# Editing a nanobody against a DUF86 domain-containing protein

Target, a DUF86 domain-containing protein from unclassified Microbacterium: MTRAPRDRLLDMLASCDAIADHINRDDTDEGILFDALRMRLLEIGEAAKDLPTGLTDTEPEIPWSMIIRTRDRLAHHYFDTTHAIVFEAAHHEVPVLAQAVHRMLAVLDEA

Starting nanobody, numbered sequentially rather than by an antibody scheme: QVQLVESGGGLVQPGRSLRLSCAASGYTFSNSYTAWYRQAPGKQRELVASIDPFGDTDYADSVKGRFTISRDNGKNTVYLQMNSLKPEDTAVYYCNVLARGYWGQGTQVTVSS

Predicted structure:
Amino acid sequence: MTRAPRDRLLDMLASCDAIADHINRDDTDEGILFDALRMRLLEIGEAAKDLPTGLTDTEPEIPWSMIIRTRDRLAHHYFDTTHAIVFEAAHHEVPVLAQAVHRMLAVLDEA
Amino acid sequence: QVQLVESGGGLVQPGRSLRLSCAASGYTFSNSYTAWYRQAPGKQRELVASIDPFGDTDYADSVKGRFTISRDNGKNTVYLQMNSLKPEDTAVYYCNVLARGYWGQGTQVTVSS
Repeated sequence: MTRAPRDRLLDMLASCDAIADHINRDDTDEGILFDALRMRLLEIGEAAKDLPTGLTDTEPEIPWSMIIRTRDRLAHHYFDTTHAIVFEAAHHEVPVLAQAVHRMLAVLDEA
Repeated sequence: QVQLVESGGGLVQPGRSLRLSCAASGYTFSNSYTAWYRQAPGKQRELVASIDPFGDTDYADSVKGRFTISRDNGKNTVYLQMNSLKPEDTAVYYCNVLARGYWGQGTQVTVSS
């Protein structure tokens, strides 16, 4: 079954929301937190992979090509990805992406 | 507080080169995605080039083969080397971290005879 663009956007939001939830917990081991955040970032990249160009063009300031490659980048750099890289993405980059995804969902609903 | 300062812009003739710099304080470029954007008068800001924490780069089709983004982690500075400049490259150039609110003041690049 081919996953529709709306479902891919909802998957991205679910992962963005999970990231926000993970970083707001104060009872999680740092190693577990790091691995959870990395998994959510991988999910975001996978969900973005087949988004139609007409939809990603509505958010031209988002670096879609880099987001789509996130899975491959994290896998290639699995053992040298630092906590700083993952935590920067989780705290600062993911919220910007989540806002863009909300706008893209609105575009789909208007069409 | 994060501050980004762009420099290196100017007025140049078509076919010439410029190198833009983006220096950061209160922020470390090596940990995140960083990009150069440009905005011509009356137009939307557009992504020009980007570099991620691992050194992977991407470019807008309009600049591929002419522009090169790079990062010097020792100087905490990101660069945009702009070769074979065209009048269409005239714009204010901004560096940005993909995080809300981290934009510099911009540096003007004007390419004209």

Every structure and binding effect described here is computed, not measured.

## p.Leu98Phe

Q: What does p.Leu98Phe, in the binder's CDR3, do to the starting design?

A: It is predicted to strengthen binding and becomes the running best. Leucine rests against target Pro63 and Val96; phenylalanine keeps both and also reaches Ile62 and Glu93, probably filling this largely nonpolar patch better. Elsewhere, binder Asp52 and Asp56 gain salt bridges to target Arg69, while binder Tyr37 loses target Glu61.

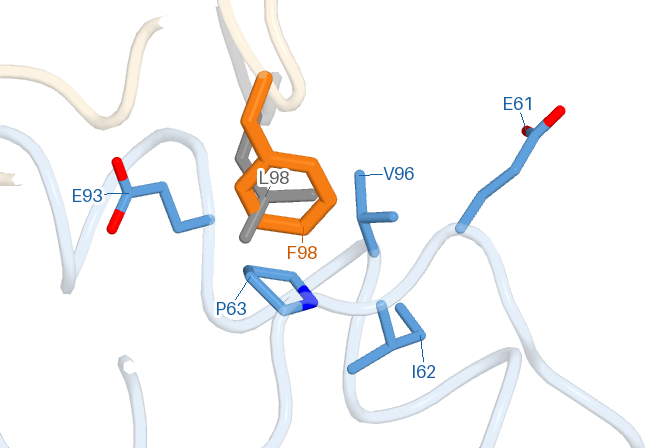
The p.Leu98Phe edit, with the old side chain gray, the new one orange, and target residues including Ile62, Pro63 and Val96 blue. In every panel, a dashed line is a polar contact in that particular model; some don't hold up in repeat predictions, and the text doesn't count them.

## p.Asp56Gln

Q: How does p.Asp56Gln, in CDR2, compare with the running best?

A: Predicted affinity is about the same, so the edit is not kept. Aspartate forms salt bridges with target Arg69 and Arg73, whereas neutral glutamine merely lies against Arg69. The charge here appears dispensable.

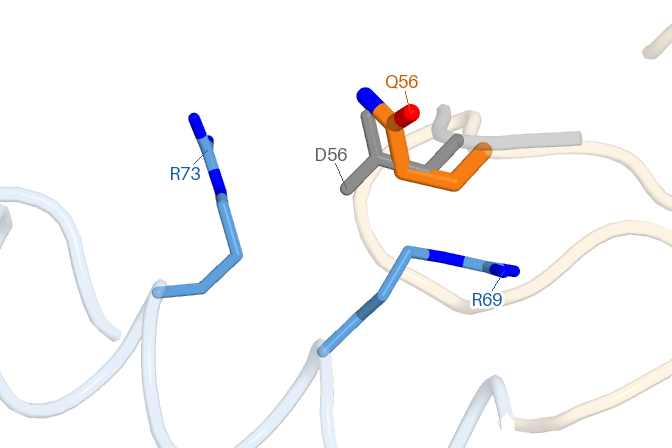
The p.Asp56Gln edit with target Arg69 and Arg73.

## p.Asp56Tyr

Q: What if the same position takes an aromatic ring, with p.Asp56Tyr?

A: Modelled binding hardly changes, and Asp56 stays. Tyrosine trades the salt bridges for contact with target Arg73, and binder Phe54 picks up target His77. This position seems to accept quite different chemistries.

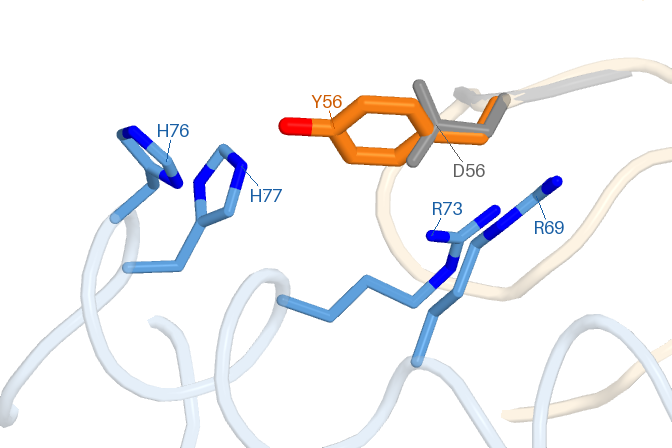
The p.Asp56Tyr edit with target Arg69, Arg73, His76 and His77.

## p.Tyr33Ile

Q: What follows from p.Tyr33Ile, in CDR1?

A: Predicted affinity is higher, and the edit is carried forward. Tyrosine touches target Pro63 and Met66 and hydrogen-bonds to Thr70 and the Met66 backbone. Isoleucine gives up those bonds but keeps the packing and adds Ile67, suggesting that a branched hydrocarbon suits this greasy surface. Binder Tyr37 also regains target Glu61.

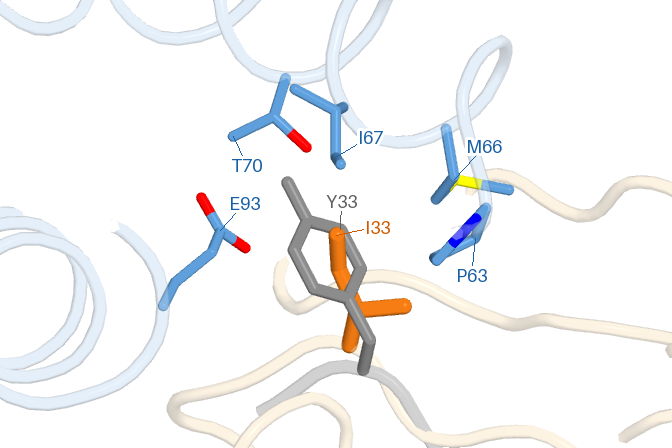
The p.Tyr33Ile edit with target Pro63, Met66, Ile67 and Thr70.

## p.Pro53Phe

Q: How does a candidate with p.Pro53Phe, in CDR2, fare?

A: By the model, it is far less likely to bind, and it is dropped. Proline sits against target Ile85; phenylalanine adds Thr70, while binder Thr57 loses its backbone hydrogen bond to target Arg69. The bulky ring may disturb the loop, though the contacts hardly explain so large an effect.

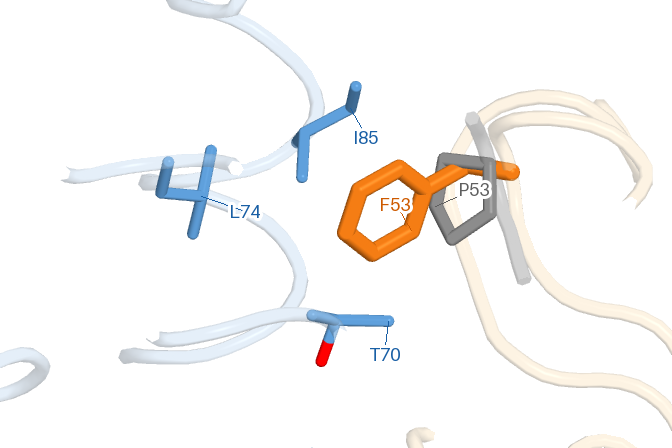
The p.Pro53Phe edit with target Thr70, Leu74 and Ile85.

## p.Phe98Gly

Q: What is the effect of p.Phe98Gly, in CDR3?

A: It is predicted to weaken binding greatly, so Phe98 remains. The ring spans target Ile62, Pro63, Ile67, Glu93, Val96 and Leu97, whereas glycine only grazes Glu93. Lost packing, a more flexible backbone, or both could be responsible.

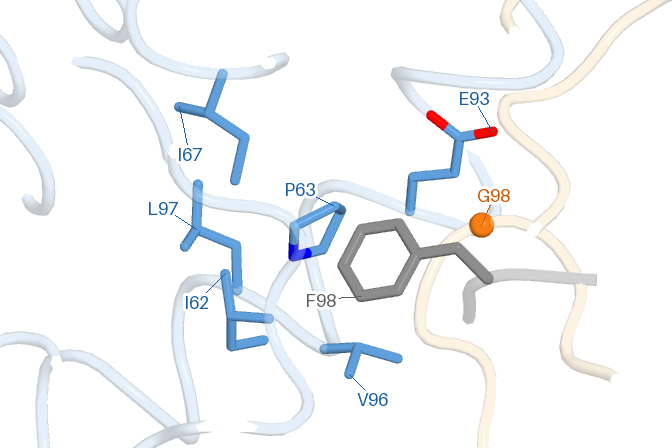
The p.Phe98Gly edit with target residues including Pro63, Glu93 and Val96.

## p.Arg100Gly

Q: What is the effect of p.Arg100Gly, further along CDR3?

A: It is predicted to improve binding and joins the running best. Arginine makes a salt bridge with target Glu88 and both touches and hydrogen-bonds to His92. Glycine instead bonds to His92 backbone to backbone. Binder Ser32 gains a hydrogen bond to target Glu93, and framework Gln44 and Trp103 reach target Pro60 and Glu61, respectively. Shedding the long side chain may let the nanobody settle closer.

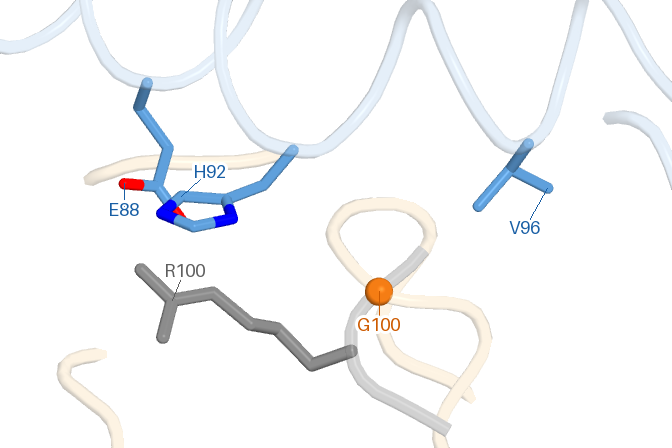
The p.Arg100Gly edit with target Glu88, His92 and Val96.

## p.Phe98Ala

Q: Where does p.Phe98Ala, in CDR3, leave the design?

A: Predicted affinity is roughly level, and the running best keeps Phe98. The ring's contacts with target Pro63, Ile67, Glu93 and Val96 give way to alanine touching His92. New contacts elsewhere, such as binder Tyr27 with target His92 and binder Asn31 with target Ala84, may compensate. A ring is apparently not essential here.

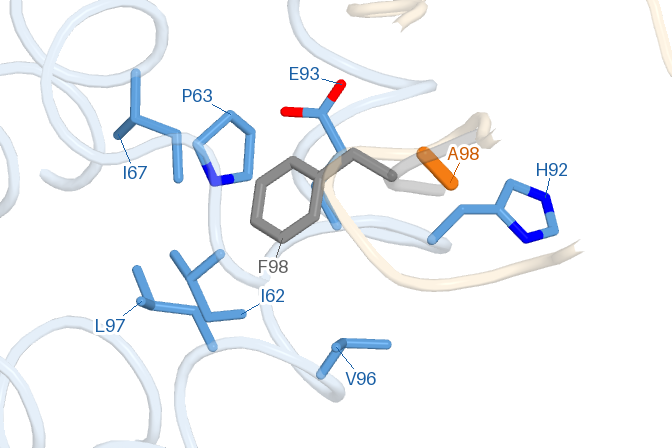
The p.Phe98Ala edit with target residues including Pro63, His92 and Val96.

## p.Phe54Trp

Q: What does p.Phe54Trp do in CDR2?

A: This candidate is more likely to bind, by the model, and becomes the running best. Both rings meet target Arg73, Leu74 and Ile85, but tryptophan leaves Thr70 and extends to His77 and Thr81. Its broader face plausibly covers this mixed polar and nonpolar surface better. Meanwhile, the salt bridge to target Arg73 passes from binder Asp56 to Asp52.

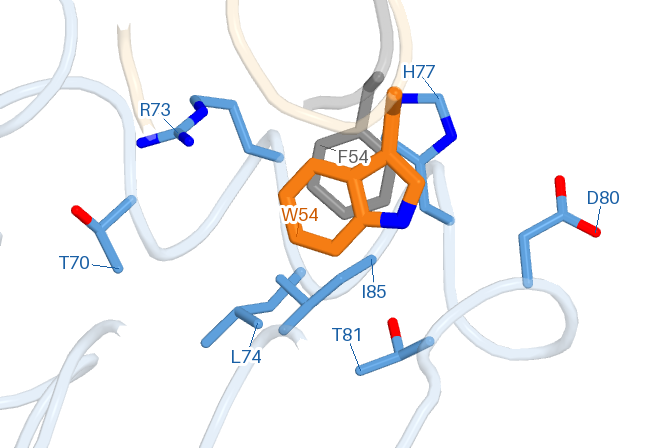
The p.Phe54Trp edit with target residues including Arg73, Leu74, His77, Thr81 and Ile85.

## p.Ile33Tyr

Q: What happens when p.Ile33Tyr returns the original residue to CDR1?

A: Predicted affinity is much lower, so Ile33 stays. Tyrosine still touches target Pro63 and Met66, but the position's backbone hydrogen bond to target Glu93 disappears, and binder Tyr27 loses target Glu88. The larger ring may keep CDR1 from seating well, consistent with the earlier preference for isoleucine.

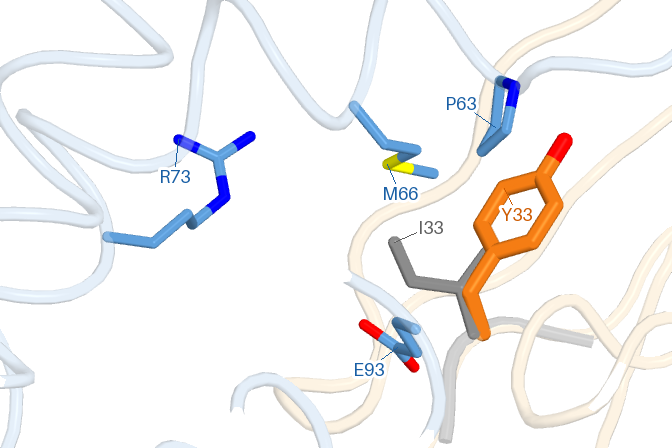
The p.Ile33Tyr edit with target Pro63, Met66, Arg73 and Glu93.

## p.Trp54Ser

Q: How does p.Trp54Ser, in CDR2, compare with the running best?

A: It is predicted to impair binding severely and is discarded. Serine hydrogen-bonds to target Arg73 but abandons tryptophan's packing across Arg73, Leu74, His77, Thr81 and Ile85. Binder Asp56 also loses target His77. A small polar group seems unable to replace that broad coverage.

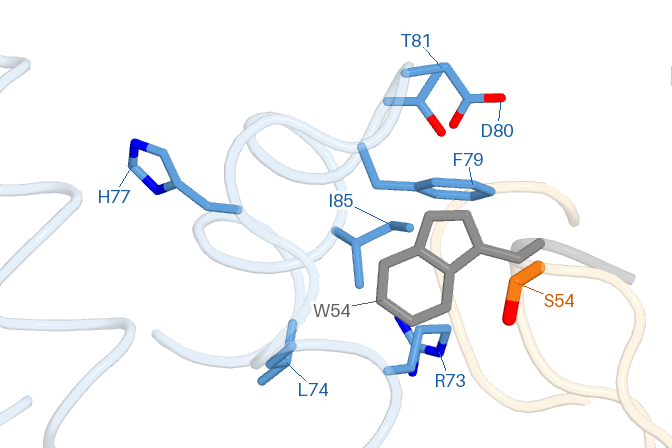
The p.Trp54Ser edit with target residues including Arg73, Leu74, His77 and Ile85.

## p.Gly101Thr

Q: What comes of p.Gly101Thr, in CDR3?

A: The candidate is less likely to bind, by the model, and Gly101 is retained. Glycine just brushes target Val96, and threonine finds no lasting partner. The effect may be indirect, through loop shape: binder Ser32 switches its hydrogen bond from target Glu93 to Glu88, and binder Gln44 loses its bond to the backbone of target Asp57.

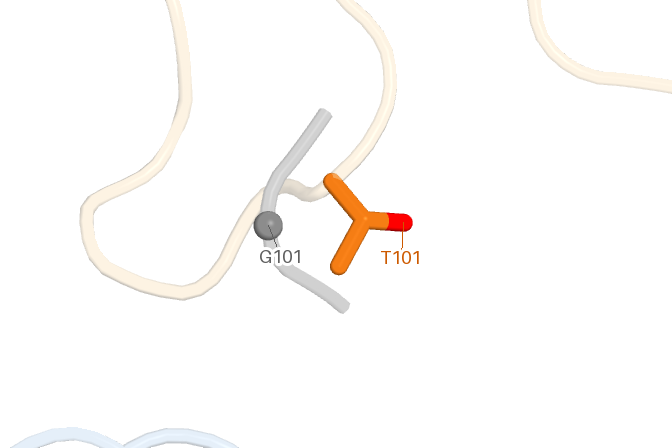
The p.Gly101Thr edit, with the old binder laid onto the new pose and no target residue near enough to draw.

## p.Ile33Ala

Q: How does the design respond to p.Ile33Ala, in CDR1?

A: Binding is predicted to weaken sharply, and the edit is left behind. Alanine keeps target Met66 but loses Pro63 and the backbone hydrogen bond to Glu93. Together with tyrosine's results, this suggests the site favors a nonpolar side chain of intermediate size.

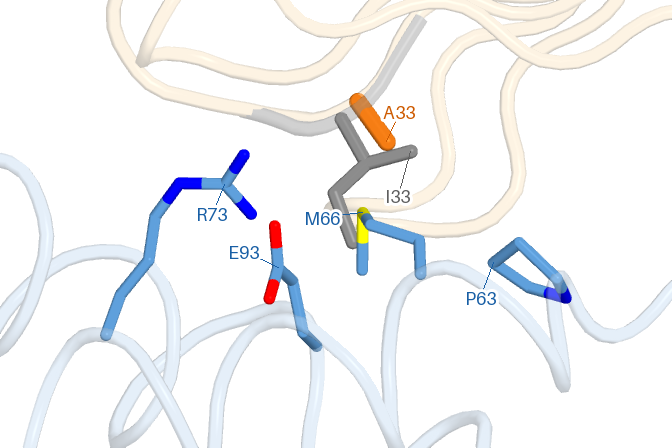
The p.Ile33Ala edit with target Pro63, Met66, Arg73 and Glu93.

## p.Phe98Asn

Q: What if CDR3 takes an amide, with p.Phe98Asn?

A: Predicted affinity is far lower, and Phe98 stays. Asparagine retains target Glu93 but loses nonpolar Pro63, Ile67 and Val96. Since alanine is tolerated, losing the ring is probably not the whole story. A polar amide may suit this patch poorly, and glycine may be too flexible, although each variant is tested in a different background.

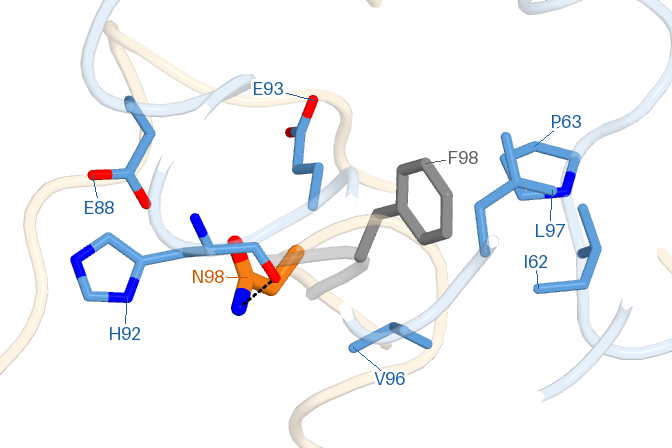
The p.Phe98Asn edit with target residues including Pro63, Glu93 and Val96.

## p.Asp52Tyr

Q: How does a candidate with p.Asp52Tyr, in CDR2, fare?

A: By the model, it is much less likely to bind, and it is not kept. Aspartate touches target Met66 and forms a salt bridge with Arg73; tyrosine only leans on Arg73. The nanobody shifts on the target, and binder Tyr27 and Asn31 lose target Glu88. Lost charge, added bulk, or both may be the cause.

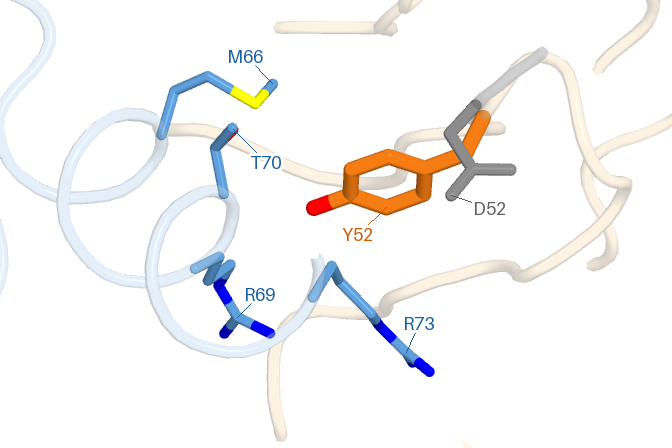
The p.Asp52Tyr edit, with the old binder laid onto the new pose, beside target Met66, Arg69, Thr70 and Arg73.

## p.Pro53Ala

Q: What follows from p.Pro53Ala, in CDR2?

A: Predicted binding is essentially unchanged, so Pro53 remains. Alanine meets target Ile85 just as proline does. This suggests that phenylalanine's penalty here comes from its size more than from losing proline's rigidity.

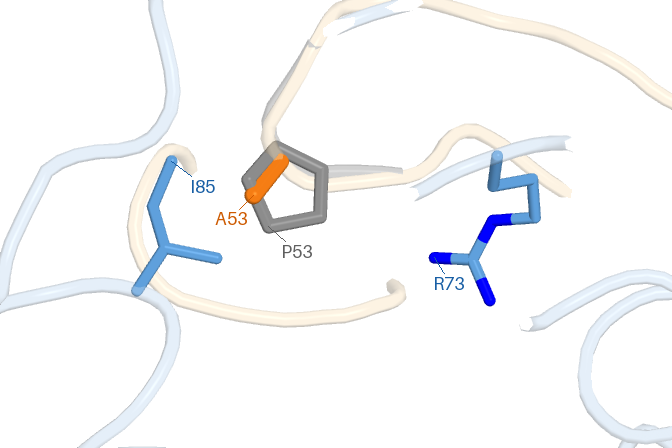
The p.Pro53Ala edit with target Arg73 and Ile85.

## p.Asp58Glu

Q: What does lengthening a CDR2 acid with p.Asp58Glu do?

A: It makes little difference to predicted affinity, and Asp58 is retained. Glutamate preserves the salt bridge to target Arg69 and the contact with Met66, while the hydrogen bond to Ser65 becomes simple packing. With the charge conserved, either length seems acceptable.

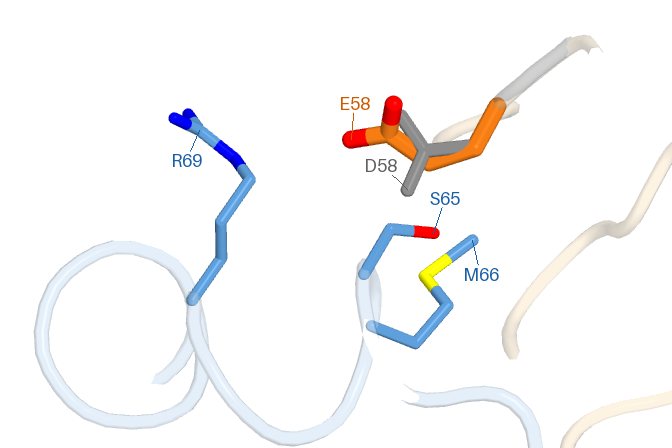
The p.Asp58Glu edit with target Ser65, Met66 and Arg69.

## p.Tyr33Ile, p.Phe54Trp, p.Leu98Phe and p.Arg100Gly together

The best design overall carries these edits: QVQLVESGGGLVQPGRSLRLSCAASGYTFSNSITAWYRQAPGKQRELVASIDPWGDTDYADSVKGRFTISRDNGKNTVYLQMNSLKPEDTAVYYCNVFAGGYWGQGTQVTVSS

Its predicted affinity is far higher than the starting nanobody's, and its interface is modelled with confidence.

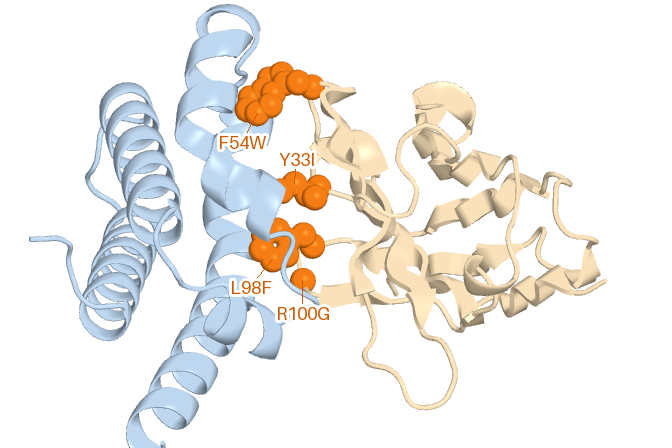
The whole final complex, with the target pale blue, the binder pale orange, and side chains that differ from the start as orange spheres.

For this target, the predictions favor well-fitted packing at binder positions 33, 54 and 98. That means a medium, branched hydrocarbon at 33 against target Pro63 and Met66, and a broad aromatic at 54 across target Arg73, Leu74, His77, Thr81 and Ile85. At 98 they favor phenylalanine against target Pro63, Ile67 and Val96, although alanine matches it in one background.

They also favor glycine at binder position 100, bonding to the backbone of target His92, glycine at 101, and a compact residue at 53. Binder Asp52 pairs with target Arg73, and either acid at 58 pairs with target Arg69, whereas binder position 56 tolerates uncharged residues.

The binder choices predicted to weaken binding, and so to avoid, are tyrosine or alanine at 33, tyrosine at 52, phenylalanine at 53, serine at 54, glycine or asparagine at 98, and threonine at 101.